Minibinder variants against isopentenyl phosphate kinase

The binder covers a surface of bacterial isopentenyl phosphate kinase where glycine-rich loops meet several helices, with lysines, arginines and acidic side chains scattered among them. All structures and binding outcomes described here are computed, and none comes from an experiment.

Target sequence: MIVFIKFGGSVITDKQQQERADIDTIRQLAEELRQALDAARDLCVIVGHGSGSFGHVYAQRYGIHRGLAPDDDWMGFALTSGAALRLNRIVVDELLAAGIPALALQPSTTLLARGGRLVHWETGSLERALERRMVPVIHGDVAFDDVQGSAIISTEQLLAHLATLPTLRPARIVLVGEAGVYTADPRINPQAERIARIDRRNIANVLAGAGGSHGVDVTGGMRSKVELMWQLVQTVPGLQVYLIGPKPGSLKRALLGDDTVEGTVIVGG

Starting binder, a helical chain of 77 residues: KELTKEEIDLLESYEYYFGLFLEDNNGTQEQLEEAMDELYKLMREGEIKDYYDVVEMFAKLVGVHADEVFDFLDDQF

Backbone model:
Amino acid sequence: MIVFIKFGGSVITDKQQQERADIDTIRQLAEELRQALDAARDLCVIVGHGSGSFGHVYAQRYGIHRGLAPDDDWMGFALTSGAALRLNRIVVDELLAAGIPALALQPSTTLLARGGRLVHWETGSLERALERRMVPVIHGDVAFDDVQGSAIISTEQLLAHLATLPTLRPARIVLVGEAGVYTADPRINPQAERIARIDRRNIANVLAGAGGSHGVDVTGGMRSKVELMWQLVQTVPGLQVYLIGPKPGSLKRALLGDDTVEGTVIVGG
Amino acid sequence: KELTKEEIDLLESYEYYFGLFLEDNNGTQEQLEEAMDELYKLMREGEIKDYYDVVEMFAKLVGVHADEVFDFLDDQF
């Protein structure tokens, strides 16, 4: 059984300090993954992680998302890729220290984009690693783009692409970040309620959001993520997507299919 | 003061992502334009020291907690 995991960039880095990893959280997530692998001998895992404070500052400074022309200075592309890779090294090293056979796979050297969308990704090494019961570790990255020169491809876009591959159909995708989808921003609205389940019956209401009468109405900043995952559960048979927080025990429970985990589950149907 | 090319490029990059943030959160193009006008003014006045200030000021201008914007930006990558 194959499960995809994303360690959210905001979970594994300090939001307010450039290039500062949250080592304690990474270690906690690595230990929970090790415990899940020990408990479920048939479990195979792909780990993706966001770049958090490592990558987005460089990408914004150099405008990577808008695209670089052939005659531009491509140092920003290299610096952004390097920053993402430094965080990837830390994540992989903590997984290795926990006894997990993690393998770093740098996306920027194996994928091509067109108009900001992933169009090709050489996944042979990732598939071989899974065959050997290793844990591939990918991350959001810069990409060469056939239309705009350069682009950013998010971890979610990478995982969504892998989920459509016949050889890699995941039973679950576990997104570690915000502890679910809420009806309003729980940090500023005491009436906000967590939506435990998203399916065909409520998806339209969730995507419409809790429309704001006072300007921006934040549904936990998750509309695009929910929409992407909803499309994916409609396409990949039997897929469940879990949105959970980094609270100790939550990742392990979600990996083992425990539906008492605090968060949101997105299911087809 | 006049903005440097570097300062203009930075604000244009933030405008793109702040626009995506507002789309995700039922914001409007008018809110984006008003917030960006103020950010350009603050930058010309020397009130913005770093990227943290840009995000904090944007969040205040559109009425959200700054962590919502930081989390969004972190996940675009």
């Amino acid at each position: 059984m194959i499960v995809f995991i994303k360690f959210g960039g905001s979970v594994i880095t300090d939001k307010q300090q450039q290039e500062r990893a949250d080592i304690d959280t990474i270690r906690q997530l690595a230990e929970e993954l090790r415990q899940a692998l020990d408990a479920a001998r048939d479990l195979c895992v792909i780990v993706g992680h966001g770049s958090g404070s490592f990558g987005h500052v460089y990408a914004q400074r150099y405008g990577i998302h808008r695209g670089l022309a052939p005659d531009d200075d491509w140092m920003g592309f290299a610096l952004t890729s390097g920053a993402a890779l430094r965080l990837n090294r830390i994540v992989v090293d903590e997984l290795l220290a926990a006894g997990i056979p993690a393998l770093a796979l740098q996306p920027s050297t194996t994928l091509l984009a067109r108009g900001g969308r992933l169009v090709h990704w050489e996944t042979g090494s990732l598939e071989r690693a899974l065959e050997r019961r290793m844990v591939p570790v990918i991350h959001g990255d810069v990409a060469f783009d056939d239309v705009q020169g350069s682009a950013i491809i998010s971890t979610e876009q990478l995982l969504a692409h892998l989920a459509t591959l016949p050889t890699l159909r995941p039973a679950r995708i576990v997104l570690v970040g915000e502890a679910g989808v809420y009806t309003a921003d729980p940090r500023i609205n005491p009436q906000a309620e967590r939506i435990a389940r998203i399916d065909r019956r409520n998806i339209a209401n969730v995507l419409a959001g809790a429309g704001g009468s006072h300007g921006v109405d934040v549904t936990g900043g998750m509309r695009s993520k929910v929409e992407l995952m909803w499309q994916l559960v409609q396409t990949v048979p039997g897929l469940q997507v879990y949105l959970i927080g980094p609270k100790p025990g939550s990742l392990k429970r979600a990996l083992l299919g425990d539906d008492t985990v605090e968060g949101t589950v997105i299911v087809g149907g | 003061k006049e903005l440097t090319k570097e300062e203009i490029d930075l604000l244009e990059s933030y405008e793109y992502y702040f626009g995506l943030f507002l789309e995700d959160n039922n914001g409007t193009q008018e809110q984006l334009e008003e917030a960006m006008d103020e950010l350009y003014k603050l930058m010309r006045e020397g009130e913005i020291k770093d990227y943290y200030d840009v995000v904090e000021m944007f969040a205040k201008l559109v009425g959200v907690h700054a962590d919502e914007v930081f989390d969004f930006l972190d996940d675009q990558f």

Each variant is made from, and compared with, the reference, meaning the best design so far. Mutations are always in the binder.

Following p.Tyr16Ser and p.Tyr52His, the target is predicted to be bound less well than by the starting design. In helix 1, Ser16 hydrogen-bonds to target His65, against which the tyrosine packed. In helix 3, His52 adds hydrogen bonds to the target backbone from Lys15 to Gln17. These polar contacts may not repay the loss of the tyrosine rings, though the two effects cannot be separated. Neither mutation is kept.

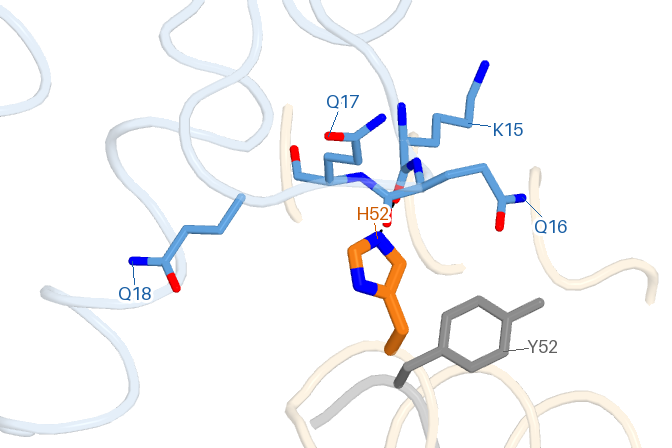
The site of p.Tyr52His, with the old side chain gray, the new one orange, and target Lys15, Gln16, Gln17 and Gln18 blue. These views use one predicted model apiece and draw its polar contacts as dashes; the text follows the consensus of the predictions, so the two can differ.

In the presence of p.Glu68Ser and p.Asp71Asn, predicted binding appears enhanced. Both original helix 4 residues form salt bridges with target Arg187, but both also lie near target Glu178, and Glu68 near target Asp185. Ser68 instead hydrogen-bonds to the target's Asp185 and Arg187, and Asn71 to its Ser10 and Glu178. Relief of like-charge repulsion probably outweighs the lost salt bridges. This variant becomes the reference.

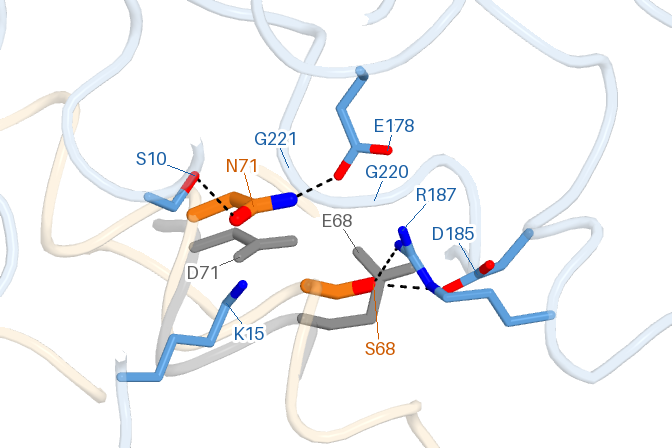
Mutations p.Glu68Ser and p.Asp71Asn among target Ser10, Lys15, Glu178, Asp185 and Arg187.

The modeled complex suggests that p.Asn26Tyr with p.Phe77Trp leaves binding about the same. Loop residue 26, previously in marginal contact, now hydrogen-bonds to the target backbone from Leu207 to Gly209. At the binder's C terminus, Trp77 occupies much the same pocket as phenylalanine, against target Gly55, Ala59, Thr80 and Ile152. The added contacts bring no evident advantage, and the reference stands.

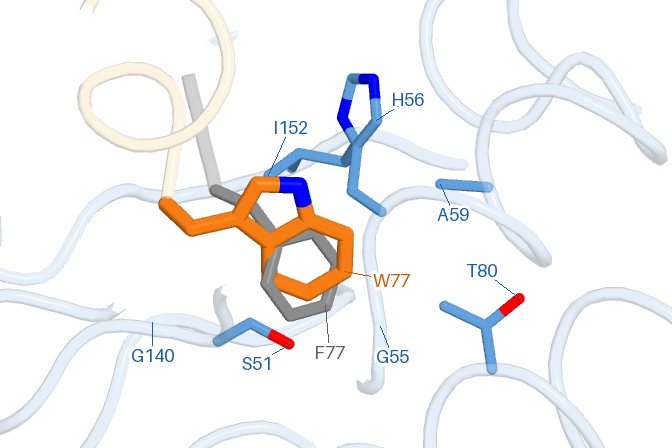
Mutation p.Phe77Trp with target Gly55, His56, Ala59, Thr80 and Ile152.

Following p.Asn26Asp and p.Phe77Ile, the target is expected to be bound about as well as by the reference. Asp26 gains a salt bridge with target Arg223 but approaches the like-charged target Asp217. The smaller Ile77 still meets target Ile152 while losing target Ala59, Thr80 and Ala84. Gains and losses may cancel, and the pair is set aside.

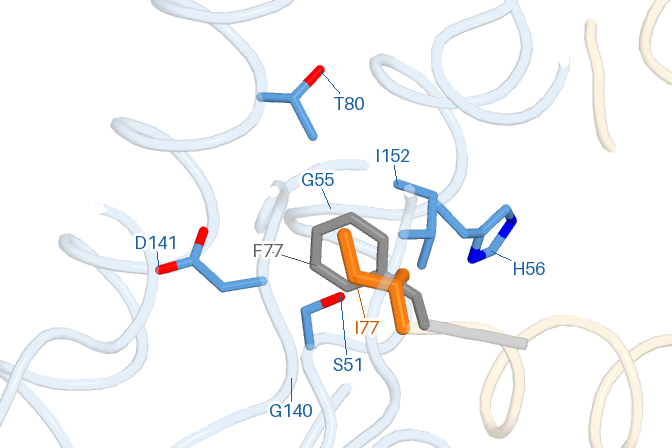
Mutation p.Phe77Ile with target Ser51, Gly55, His56, Asp141 and Ile152.

With p.Tyr14Leu and p.Tyr52Phe present, computed binding improves. Leu14 rests against target Gln60, as the tyrosine did. Whereas Tyr52 packed only against target Gln16, Phe52 lies along the target's Lys15 to Gln18 loop and reaches its Ser53 and Val57. Shedding the hydroxyl may let the ring settle more snugly, although Leu14 could also contribute. Both mutations enter the reference.

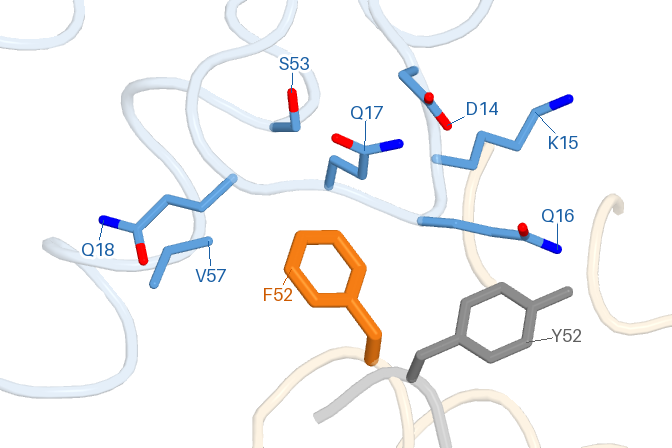
Mutation p.Tyr52Phe beside target Lys15 to Gln18, Ser53 and Val57.

The modeled complex suggests that p.Phe77Gln loosens binding. Glutamine hydrogen-bonds to target Ser51 and still touches target His56 and Ile152, but gives up the rest of the ring's packing. As the only mutation here, it suggests that a flexible polar side chain is a poor substitute for hydrophobic bulk in this pocket. Phe77 stays.

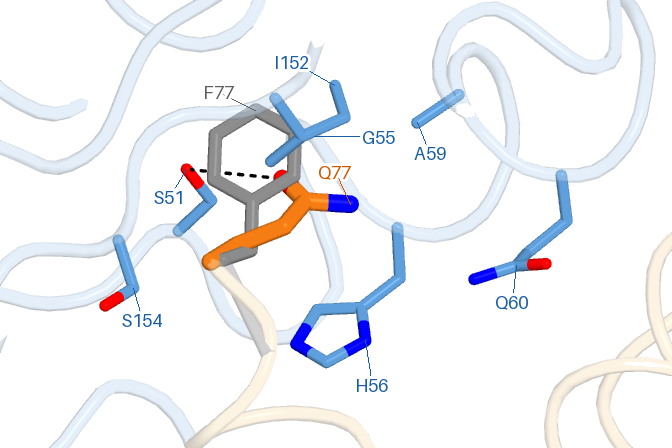
Mutation p.Phe77Gln with target Ser51, His56, Ala59 and Ile152.

Following p.Ser13Gln and p.His65Trp, the target is predicted to be bound far worse than by the reference. In helix 1, Ser13 hydrogen-bonds to both backbone and side chain of target Gln60, whereas the longer Gln13 merely leans on it. In a binder loop, Trp65 gains a hydrogen bond to the backbone of target Arg187 but loses histidine's contact with target Ile188. Either larger residue may fit poorly, and both are dropped.

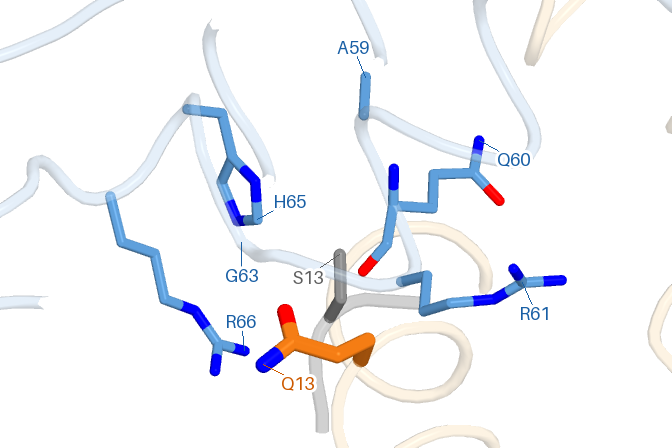
Mutation p.Ser13Gln near target Ala59, Gln60 and Arg61.

In the presence of p.Asp67Glu and p.Asp74Gln, both in helix 4, modeled binding appears greatly diminished. Glu67 keeps the salt bridge to target Lys15 and adds one to target Arg187. Gln74, however, abandons aspartate's salt bridge to target Lys6 and its hydrogen bonds to the backbone of target Gly9, Ser51 and Gly52, turning toward the backbone of target Lys15. Position 74 looks the likelier cause, and the reference is unchanged.

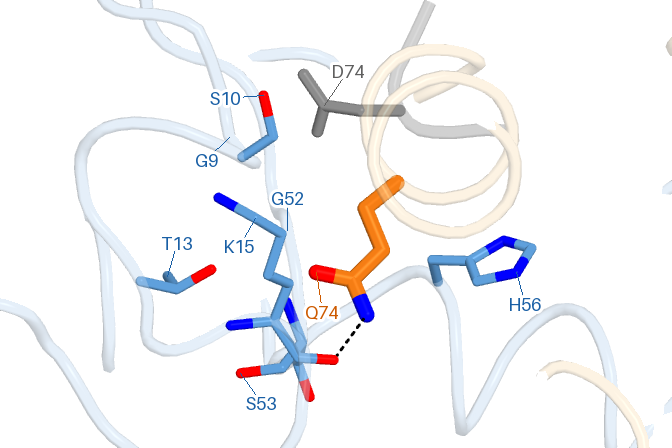
Mutation p.Asp74Gln among target Gly9, Lys15, Gly52 and Ser53.

The modeled complex suggests that p.Tyr51Met makes little difference to binding. This helix 3 residue still lies against target Val57 and Gln60, and now also meets target His56. A flexible nonpolar chain can apparently stand in for the ring, but the reference retains Tyr51.

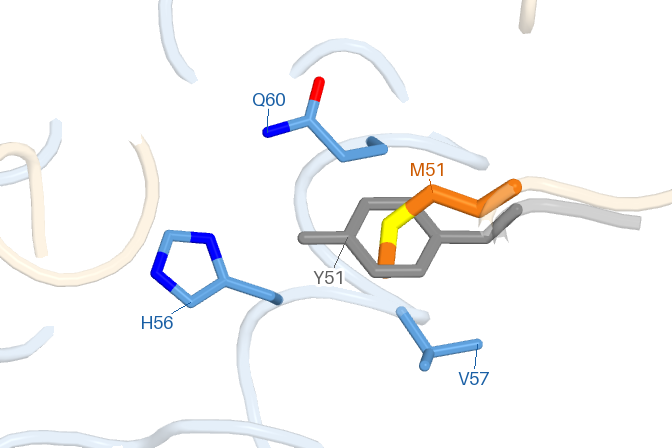
Mutation p.Tyr51Met beside target His56, Val57 and Gln60.

Following p.Asn26Ser and p.Phe77Gln, the target is expected to be bound less well. Ser26 preserves the hydrogen bond to target Arg223 and adds one to the backbone of target Ala210. Gln77 again forfeits most of the pocket packing, a loss that serine seems unable to offset. Neither is carried forward.

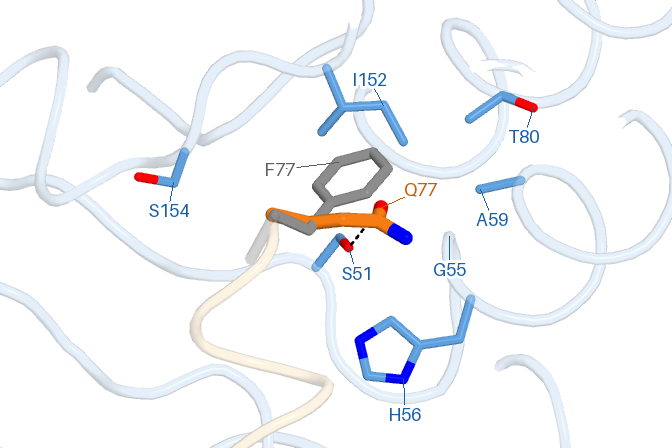
Mutation p.Phe77Gln with target Ser51, Gly55, Thr80 and Ile152.

With p.Asp9Glu and p.Phe52Asp present, predicted binding falls sharply. Residue 9, in helix 1, only grazes the target in either form. Asp52 scarcely reaches target Lys15 and Gln16, where phenylalanine packed broadly. Replacing that ring with a short, charged group that is costly to bury probably explains most of the decline. The reference stands.

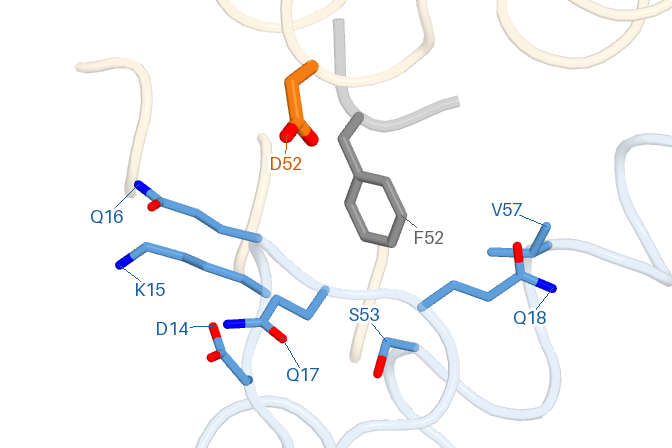
Mutation p.Phe52Asp beside target Asp14 to Gln18, Ser53 and Val57.

The modeled complex suggests that p.Glu56Asn tightens binding. In helix 3, Glu56 hardly contacts target Gln16, whereas the shorter, neutral Asn56 hydrogen-bonds to it. Binder Phe70 also comes to rest against that glutamine. Amides can both donate and accept hydrogen bonds, which plausibly makes this pairing a good match. Asn56 joins the reference.

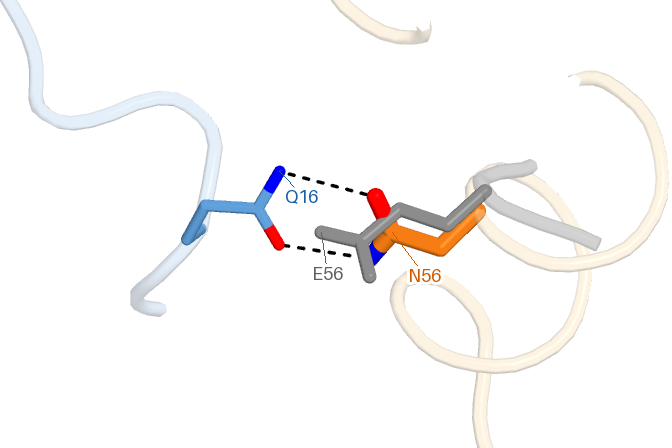
Mutation p.Glu56Asn next to target Gln16.

Following p.Asp74Gln alone, the target is predicted to be bound far worse. The hydrogen bonds to the backbone of target Gly9, Ser51 and Gly52 disappear again, and this time no second mutation shares the blame. Glycine-rich loops often cradle anions with their backbone NH groups, which would explain a preference for a compact carboxylate over a longer neutral amide. Asp74 stays.

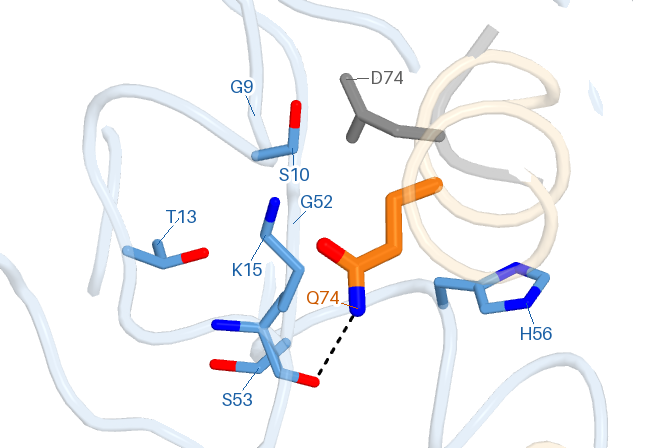
Mutation p.Asp74Gln among target Gly9, Lys15, Gly52 and His56.

In the presence of p.Leu10Tyr and p.Phe77Trp, computed binding appears diminished. In helix 1, Tyr10 keeps contact with target Gln60 and extends to target Arg61. Trp77 gains hydrogen bonds, including one to target His56, but loses target Ala84, while binder Asp75 loses its salt bridge to target Lys6. Tryptophan was tolerated alongside Tyr26, so the contacts do not settle which mutation is responsible. Both are dropped.

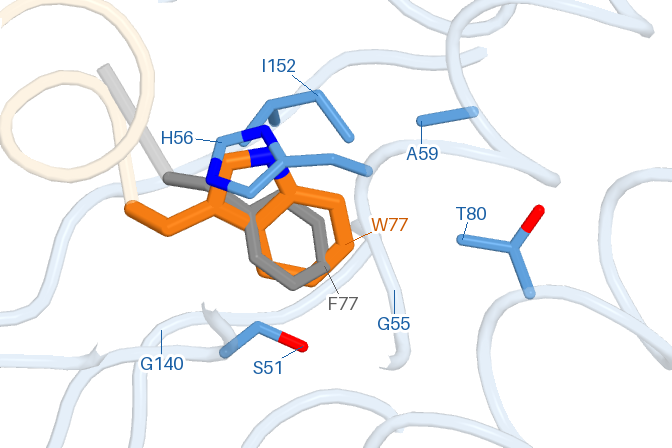
Mutation p.Phe77Trp with target Ser51, His56, Gly140 and Ile152.

The modeled complex suggests that p.Gln76Ser leaves binding essentially unchanged. At the end of helix 4, either side chain only brushes target Ile152 and Ser154, so there is probably little to lose by shortening it. The reference keeps Gln76.

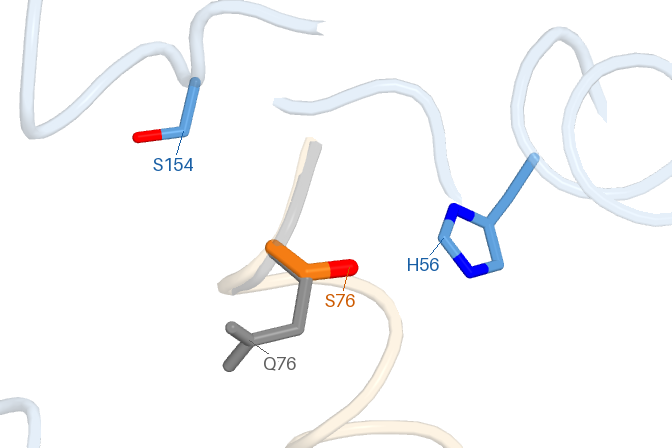
Mutation p.Gln76Ser near target His56 and Ser154.

Following p.Asp24Tyr and p.Asn56Ile, the target is expected to be bound less well than by the reference. In helix 1, Tyr24 lies against target Arg223 and Ser224 but lacks aspartate's hydrogen bonds to that serine. Ile56 has no polar group to offer target Gln16. Either loss of hydrogen bonding could account for the result, and neither mutation is kept.

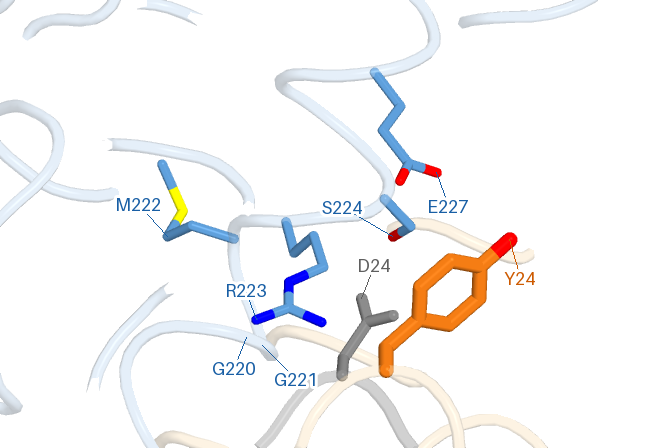
Mutation p.Asp24Tyr beside target Gly221, Arg223 and Ser224.

The best design of the series carries p.Tyr14Leu, p.Tyr52Phe, p.Glu56Asn, p.Glu68Ser and p.Asp71Asn. It is predicted to bind far better than the starting design, and its interface is modeled with confidence.

Final sequence: KELTKEEIDLLESLEYYFGLFLEDNNGTQEQLEEAMDELYKLMREGEIKDYFDVVNMFAKLVGVHADSVFNFLDDQF

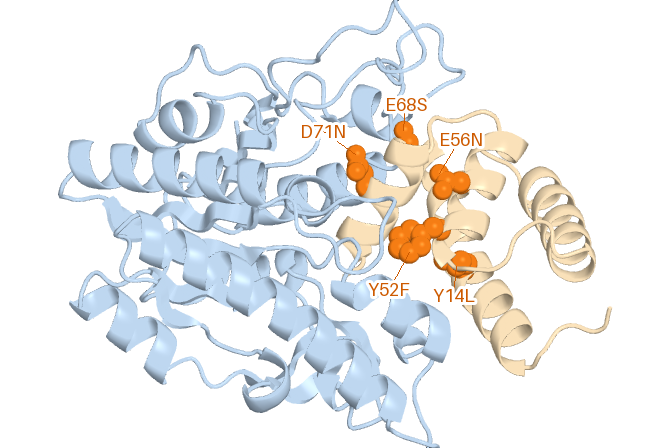
The whole final complex, with the target pale blue, the binder pale orange, and side chains that differ from the start as orange spheres.

Against this target, the predictions favor charge matched to its immediate surroundings. Binder position 74 should be aspartate, facing the backbone of the target's glycine-rich loops, and glutamine there carries a large penalty. At binder positions 68 and 71, where the target mixes acidic and basic groups, neutral serine and asparagine together are preferred to two carboxylates. Asparagine at 56 suits target Gln16. The hydrogen bonds of binder Ser13 and Asp24 also seem worth preserving, although that evidence comes from paired mutations.

For packing, the predictions favor phenylalanine at binder positions 52 and 77. Position 52 is never changed alone, but variants with histidine or aspartate there fare worse. Position 77 can accept isoleucine or tryptophan in some combinations, without net gain, while glutamine is best avoided. Binder positions 26, 51 and 76 appear more forgiving. Throughout, be wary of trading broad hydrophobic packing for an extra hydrogen bond, or of putting a bulky residue where a short polar one is already well paired.